# Fitting a minibinder to an RNA 2',3'-cyclic phosphodiesterase

How does a small protein grip a surface where charged side chains lie among aromatic rings and exposed backbone? Burying nonpolar groups pays, but polar groups that lose their water need new partners. That is the problem posed by this site on the RNA 2',3'-cyclic phosphodiesterase of Shimazuella. Nothing here is measured: every structure and outcome is a computed prediction.

Target sequence: MSQKDERRTFVAVPVPTSLKKQLSAWIEEKRDELSFRKWIHQQDIHITLHFLGGTSSSQLEQILNTLHDLCKKEVPFSLSVDRFGTFGNNKQPHIFWAGVAGELDRLHQLQKRVTAALQPIGFPAEIRPYHPHITLARKYAADDFPQRSLSALDVVSGSWTVDEIVLYESILGKEPMYHVVQTFPFGK

Starting binder: MTEEEKEVRAYLAQLARKMGIEPYADALAKLLEENPDFSGFSFDNYWQLEDRMFELAEEKGLEIDYPF

Predicted complex (target, then binder):
């Protein structure tokens, strides 16, 4: 049973506005060719670090302080988009995504530090391995998703410097669904 | 039950709690186990298990959307 004053939150690496626009333009080009039930809104594009779920006001206050202190010790690093892929059934994939490349060890270490820092506040570590990705669409609704065509698609090119993370609130029923609660810049 | 099966079941229960659908966790697990195509709880098919769980919630009128 959810509490009345709980917000639904997650921690993410933001994707630059220019790359969000490029991915969204690609989505608009392909929307009629790929029968996914739901395509991500441009403003909702992100790379998840840790899904927190229900977050009380007391927990939220602790998250803000913890991420502030953690991030001032973090050093910027580079990421890029490398390819398209899917999770789930190859003929009817459940998730269609853009892959992340670059300094992936740095990204995995950041994810581990964020997860560890938030455990004392009441947010257990993820049980499954972390697989960074950018979700573009969910639930392919036709038959025989064109897996072979993925390798022939031009990947949206672009690299960027990761120098902050974001705490998002998820608001069901809205588009865009994810709203910034707070950003946390990295230190020098 | 293998250690992997235990971990996947714990994952699904954790996810249901995060999504606010914990009261249906046992019902969802039971329906998945009764599925004739169900190959067991593993990290190789966890996305299929997630999708089935969300479909059951949607059939009961719940709105499902989560950030991964």
């Amino acid at each position: 049973m959810s509490q009345k004053d709980e917000r639904r939150t997650f921690v993410a690496v933001p994707v630059p506005t220019s790359l969000k626009k490029q991915l969204s333009a690609w989505i608009e080009e392909k929307r009629d060719e790929l029968s996914f039930r739901k395509w991500i809104h441009q403003q909702d594009i992100h790379i998840t670090l840790h899904f927190l779920g229900g977050t009380s006001s007391s927990q939220l206050e602790q998250i803000l302080n913890t991420l502030h202190d953690l991030c001032k010790k973090e050093v910027p690093f580079s990421l890029s988009v490398d390819r398209f892929g899917t999770f789930g059934n190859n003929k009817q994939p459940h998730i269609f995504w853009a892959g992340v490349a670059g300094e992936l060890d740095r990204l995995h270490q950041l994810q581990k530090r964020v997860t560890a820092a938030l455990q004392p506040i009441g947010f257990p570590a993820e049980i499954r391995p972390y697989h960074p990705h950018i979700t573009l669409a969910r639930k392919y609704a036709a038959d025989d998703f064109p897996q072979r065509s993925l390798s022939a698609l031009d990947v949206v090119s672009g690299s960027w410097t990761v120098d902050e993370i974001v705490l998002y609130e998820s608001i069901l029923g809205k588009e865009p669904m994810y709203h910034v609660v707070q950003t946390f810049p990295f230190g020098k | 039950m293998t250690e992997e099966e235990k971990e996947v079941r714990a994952y699904l229960a954790q996810l249901a709690r995060k999504m606010g659908i914990e009261p249906y966790a046992d019902a969802l697990a039971k329906l998945l186990e009764e599925n004739p195509d169900f190959s067991g709880f593993s990290f190789d098919n966890y996305w299929q298990l997630e999708d089935r769980m969300f479909e059951l919630a949607e059939e009961k009128g719940l709105e499902i959307d989560y950030p991964f």

The 68-residue binder meets the target with helix 1, helix 3 and a C-terminal tail. Each mutant is made from, and compared with, the best design so far, called the incumbent.

## L15->R and D65->E

What happens if helix 1 gains a charge and an acid in the tail grows longer?

Result: The mutant ranks worse and is dropped. Binder L15 originally rests on target F51, and binder D65 on target L172 and M177. The mutant has no reliable placement, so its contacts cannot tell us which edit is responsible.

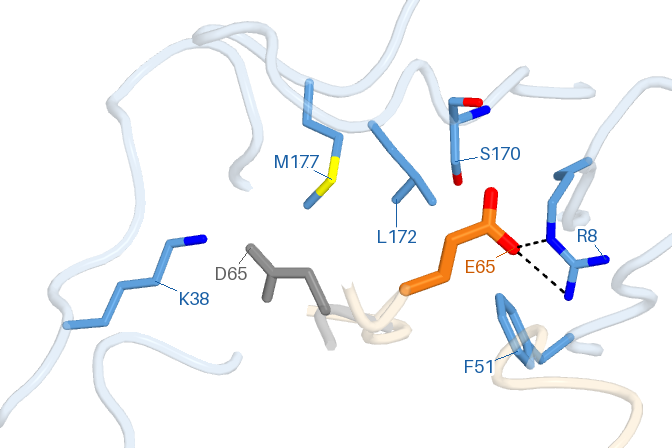
D65->E near target R8, S170, L172 and M177, with the old side chain gray, the new one orange and target residues blue. These views use one predicted model apiece and draw its polar contacts as dashes; a bond that most other predictions lack is treated as absent in the text.

## F43->Y and F68->I

Suppose one phenylalanine gains a hydroxyl and another becomes aliphatic?

Result: The pair is predicted to be advantageous and is carried forward. Binder residue 68 leaves target F51 for I95, keeps its backbone hydrogen bond to R138 and adds one to T135. Binder Y66 now reaches target F51. Since Y43 only grazes target R128, where F43 was packed, the rearranged tail seems the likelier explanation.

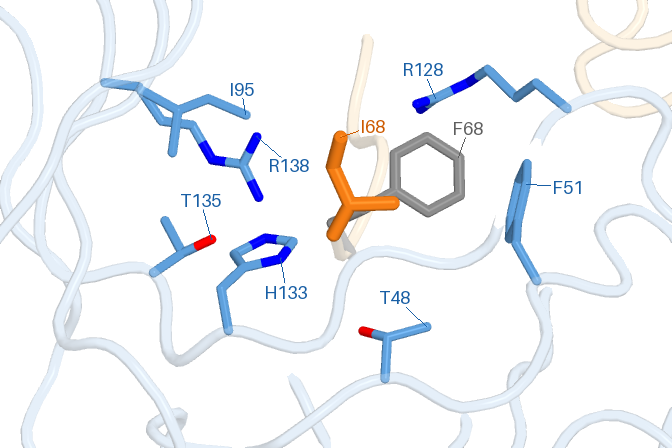
F68->I with target F51, I95, T135 and R138.

## Y11->L and E63->F

What if helix 1 gives up a ring while the tail acquires one?

Result: By the model, this mutant is far less likely to bind, and no dependable structure emerges. In the incumbent, Y11 lies against target I127 and R128, hydrogen-bonding to the arginine, while E63 bonds to the backbone of target G173. Neither replacement can make such side-chain hydrogen bonds.

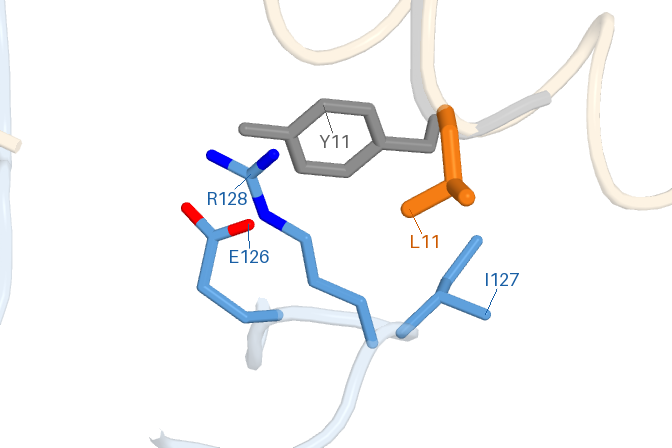
Y11->L beside target E126, I127 and R128.

## K18->Q and E58->Q

How does the binder respond when two charges become neutral amides?

Result: Affinity is expected to fall sharply, and the complex cannot be modelled with confidence. The incumbent's K18 packs against target F51, bonds to its backbone and forms a salt bridge with E126. Binder E58 has no stable contact at this stage, which casts suspicion on the lost lysine.

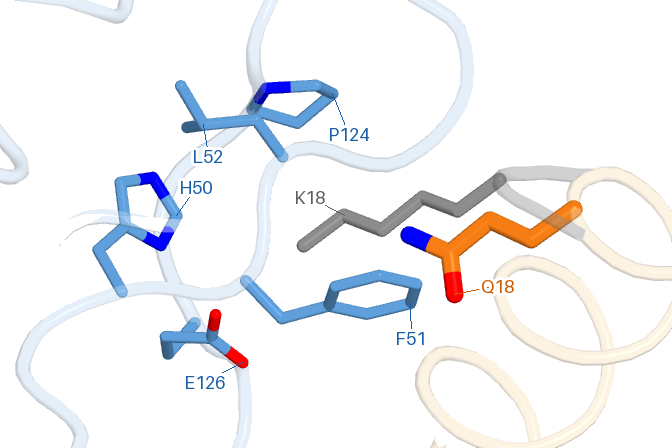
K18->Q near target F51 and E126, with the mutant laid onto the earlier pose.

## D51->A and E63->L

And if two acids become nonpolar?

Result: The mutant ranks better and becomes the incumbent. Binder A51 stays against target H94, giving up the aspartate's hydrogen bond to it and salt bridge to K139. Binder L63 keeps touching target L172 but loses the bond to G173. Binder E50 and Y66 gain polar contacts with target R128. Perhaps the acids' bonds never repaid the cost of shedding water.

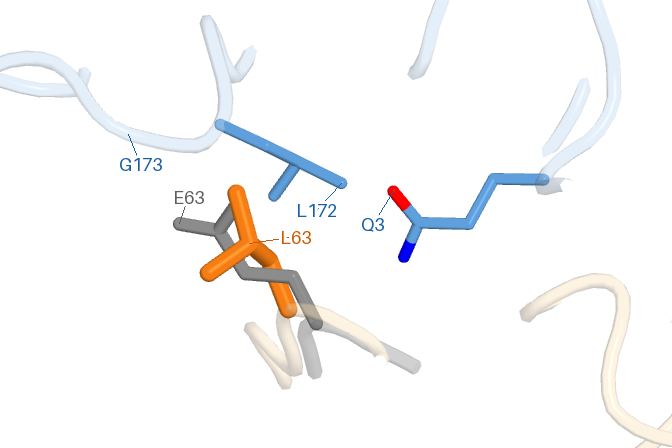
E63->L beside target L172 and G173.

## Y24->L and D65->V

What about aliphatic residues in a loop and in the tail?

Result: These edits are predicted to be very damaging. Binder D65 hydrogen-bonds to target S170 and Y178; valine packs against R8, F51, S170 and L172 but cannot replace those bonds. Binder Y66 also loses its hold on target F51 and R128. Position 24 has no lasting target contact either way, though an effect on the fold is possible.

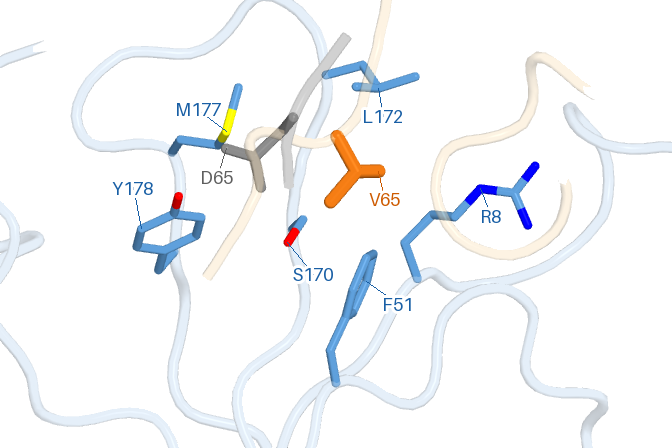
D65->V among target R8, F51, S170, L172 and Y178.

## Q48->Y and E58->N

How does helix 3 fare with an added ring and one less acid?

Result: The mutant ranks far below the incumbent. Like the glutamine before it, binder Y48 merely brushes target G88 and N89. Binder N58 loses the salt bridge that E58 now makes with target K139, and binder W47 slips off target G88. The added bulk apparently compensates for neither loss.

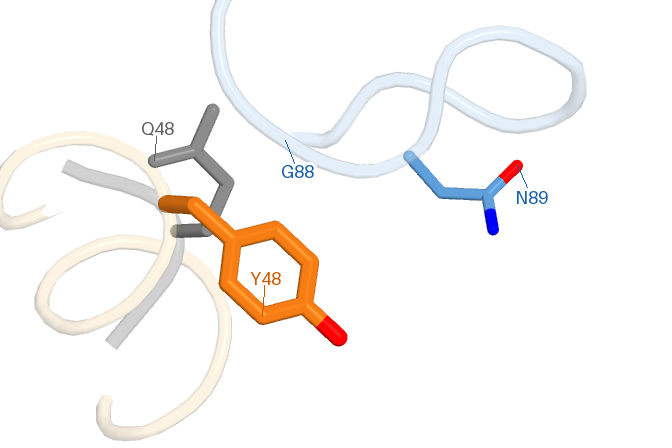
Q48->Y near target G88 and N89, with the old binder laid onto the new pose.

## E7->I and W47->V

What follows when a glutamate and a tryptophan become branched aliphatic residues?

Result: The edits are expected to enhance affinity, and both are kept. Binder residue 7 hardly reaches target I127 in either form. Binder V47 retains the tryptophan's contacts with target F87, G88 and I95, trading R128 for H94. Binder Y43 gains target F87, and binder Q14 bonds to the backbone of target I127. The smaller residue may let helix 3 settle more snugly.

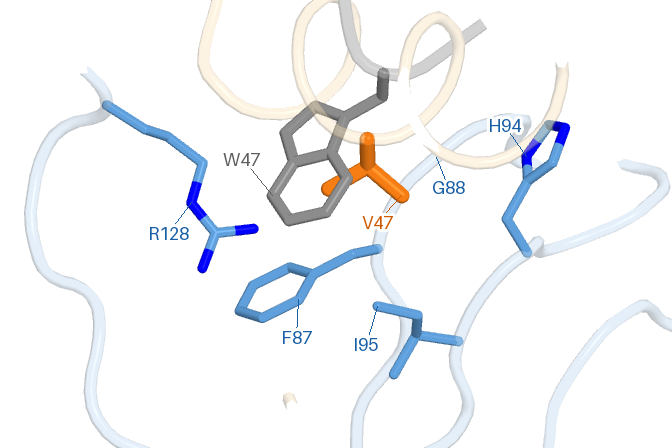
W47->V among target F87, G88, H94, I95 and R128.

## Y43->W and Q48->M

Now consider a larger ring and a thioether on helix 3: what changes?

Result: The model finds this mutant less likely to bind. Binder W43 keeps target F87, R128 and H131, but loses the tyrosine's contact with P129 and hydrogen bond to R128. Binder M48 abandons target G88 and H94, where glutamine now sits. Either loss could contribute.

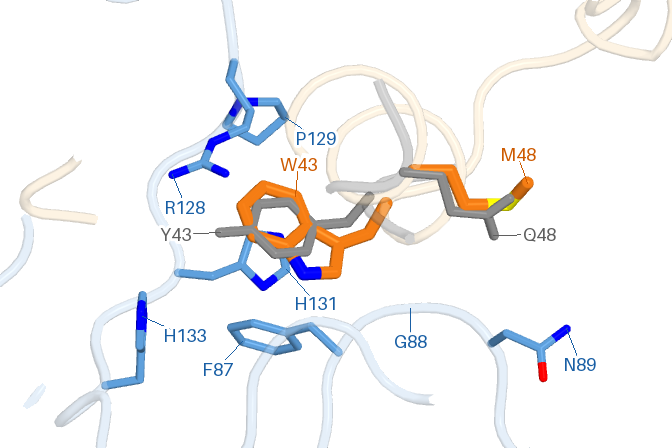
Y43->W and Q48->M near target F87, G88, R128, P129 and H131.

## Y43->I and L63->F

What if a ring leaves position 43 and one appears at 63?

Result: The pair is predicted to be tolerated, with no real gain, so the incumbent stays. Binder I43 touches target F87, R128 and H131 without the hydrogen bond, while binder F63 matches leucine's contacts with target L172 and G173. This tolerance suggests that Y11->L caused the earlier setback involving F63.

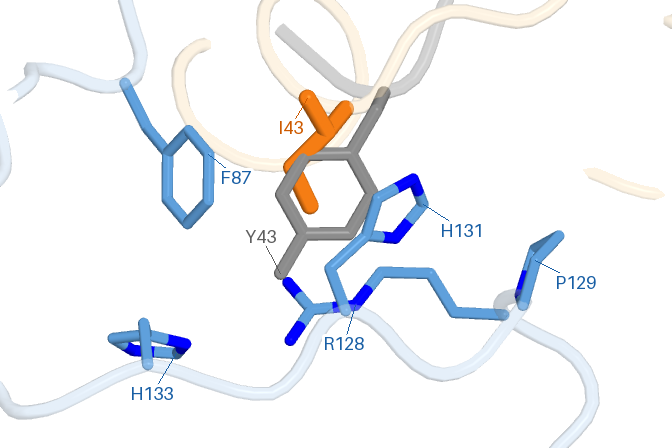
Y43->I with target F87, R128, P129 and H131.

## A10->W and P67->L

How does the interface take a tryptophan on helix 1 and a tail without its proline?

Result: Predicted affinity drops steeply. Binder W10 reaches target P124 and I127, where alanine scarcely touched, but binder Q14 loses its backbone partners, target A125 and I127. Binder L67 keeps only target F51, losing proline's packing with F10 and Y178 and backbone bonds to H46 and T48. Both regions are disturbed.

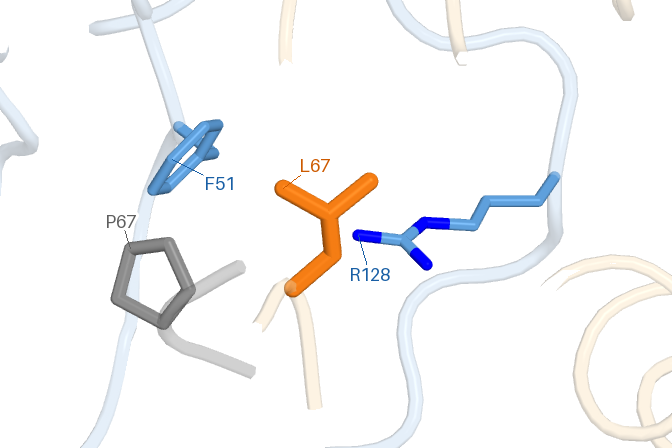
P67->L near target F51 and R128, with the old binder laid onto the new pose.

## D44->F and E50->H

What do rings do in place of two acids on helix 3?

Result: This mutant ranks much worse. Binder F44 touches target G88 and N89 but lacks aspartate's hydrogen bond to the G88 backbone. Binder H50 loses contact altogether, forfeiting glutamate's salt bridge with target R128. These acids seem to have partners worth keeping.

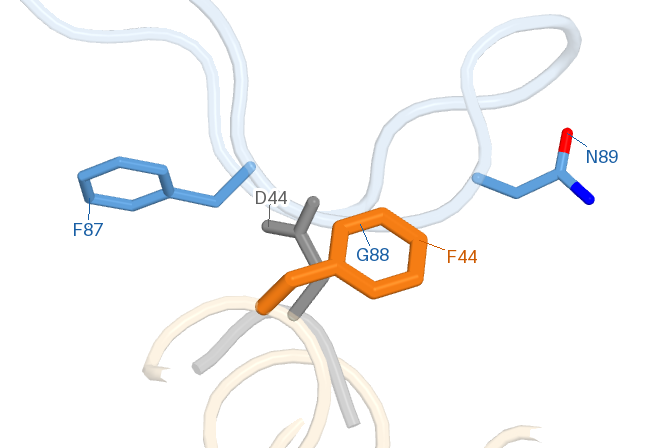
D44->F beside target F87, G88 and N89.

## Y43->V and P67->H

Suppose position 43 shrinks and the proline becomes histidine?

Result: The ranking is essentially unchanged, and the incumbent remains. Binder V43 holds target F87 and H131 but releases R128 and P129. Binder H67 preserves proline's packing and backbone bonds and adds a bond to target Y178. Proline itself therefore appears replaceable if those contacts survive.

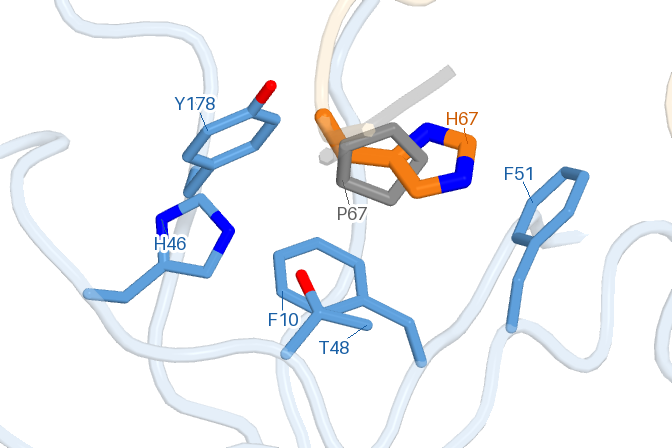
P67->H among target F10, H46, T48, F51 and Y178.

## A27->E and Q48->K

What comes of adding an acid to helix 2 and a base to helix 3?

Result: The mutant is more likely to bind, by the model, and takes over as incumbent. Binder K48 keeps target G88 and H94 and adds N89, while binder L15 regains target F51. Position 27 stays off the interface. Lysine's flexible chain may suit this loop, but these small changes explain the gain only partly.

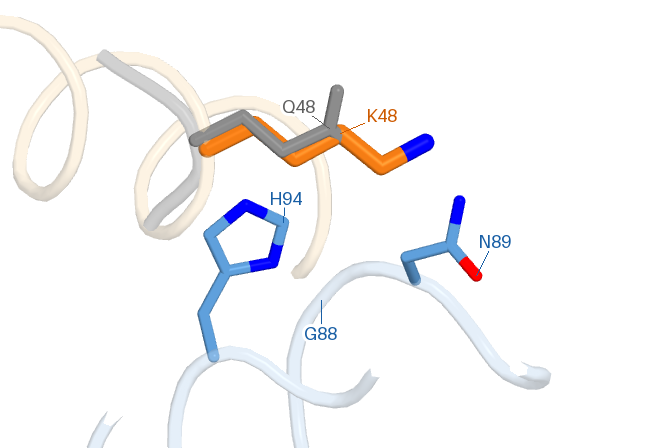
Q48->K beside target G88, N89 and H94.

## K18->E and P67->I

What if a charge is reversed and the proline becomes isoleucine?

Result: The pair is predicted to be severely damaging, leaving no trustworthy pose. An acid replacing binder K18 would face target E126, probably turning attraction into repulsion. Isoleucine may also disrupt the fit of binder P67 against target F10, F51 and Y178.

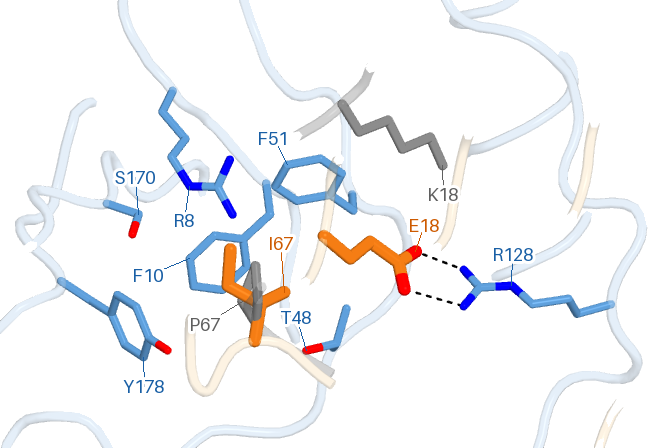
P67->I and K18->E with target R8, F10, T48, F51 and Y178.

## What this target wants

The best design carries E7->I, A27->E, F43->Y, W47->V, Q48->K, D51->A, E63->L and F68->I. It ranks far above the start, and its interface is confidently predicted.

Final binder: MTEEEKIVRAYLAQLARKMGIEPYADELAKLLEENPDFSGFSYDNYVKLEARMFELAEEKGLLIDYPI

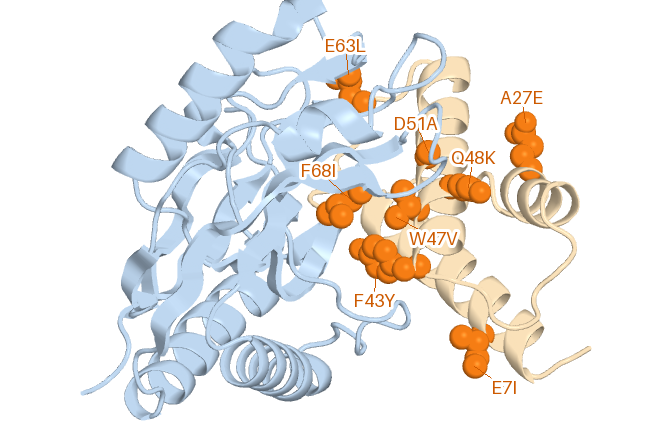
The final complex, with the target pale blue, the binder pale orange and changed side chains as orange spheres.

Because edits came in pairs, individual preferences are inferences. On helix 1, the predictions favor Y11 against target I127 and R128, Q14 bonding to the nearby target backbone, and nonpolar L15 and positive K18 at target F51, with the lysine reaching E126.

On helix 3, they favor compact nonpolar residues at 47 and 51 near target H94, lysine at 48, and acids at 44 and 50 for the target's G88 backbone and R128. Position 43 accepts tyrosine, isoleucine or valine against target F87.

In the tail, they favor a hydrophobic residue at 63 against target L172, aspartate at 65 for target R8 and S170, proline or histidine at 67, and isoleucine at 68.

The predictions discourage removing the binder's charges at 18, 44, 50, 58 and 65, losing its ring at 11, placing leucine or isoleucine at 67, and adding bulk that displaces existing polar contacts.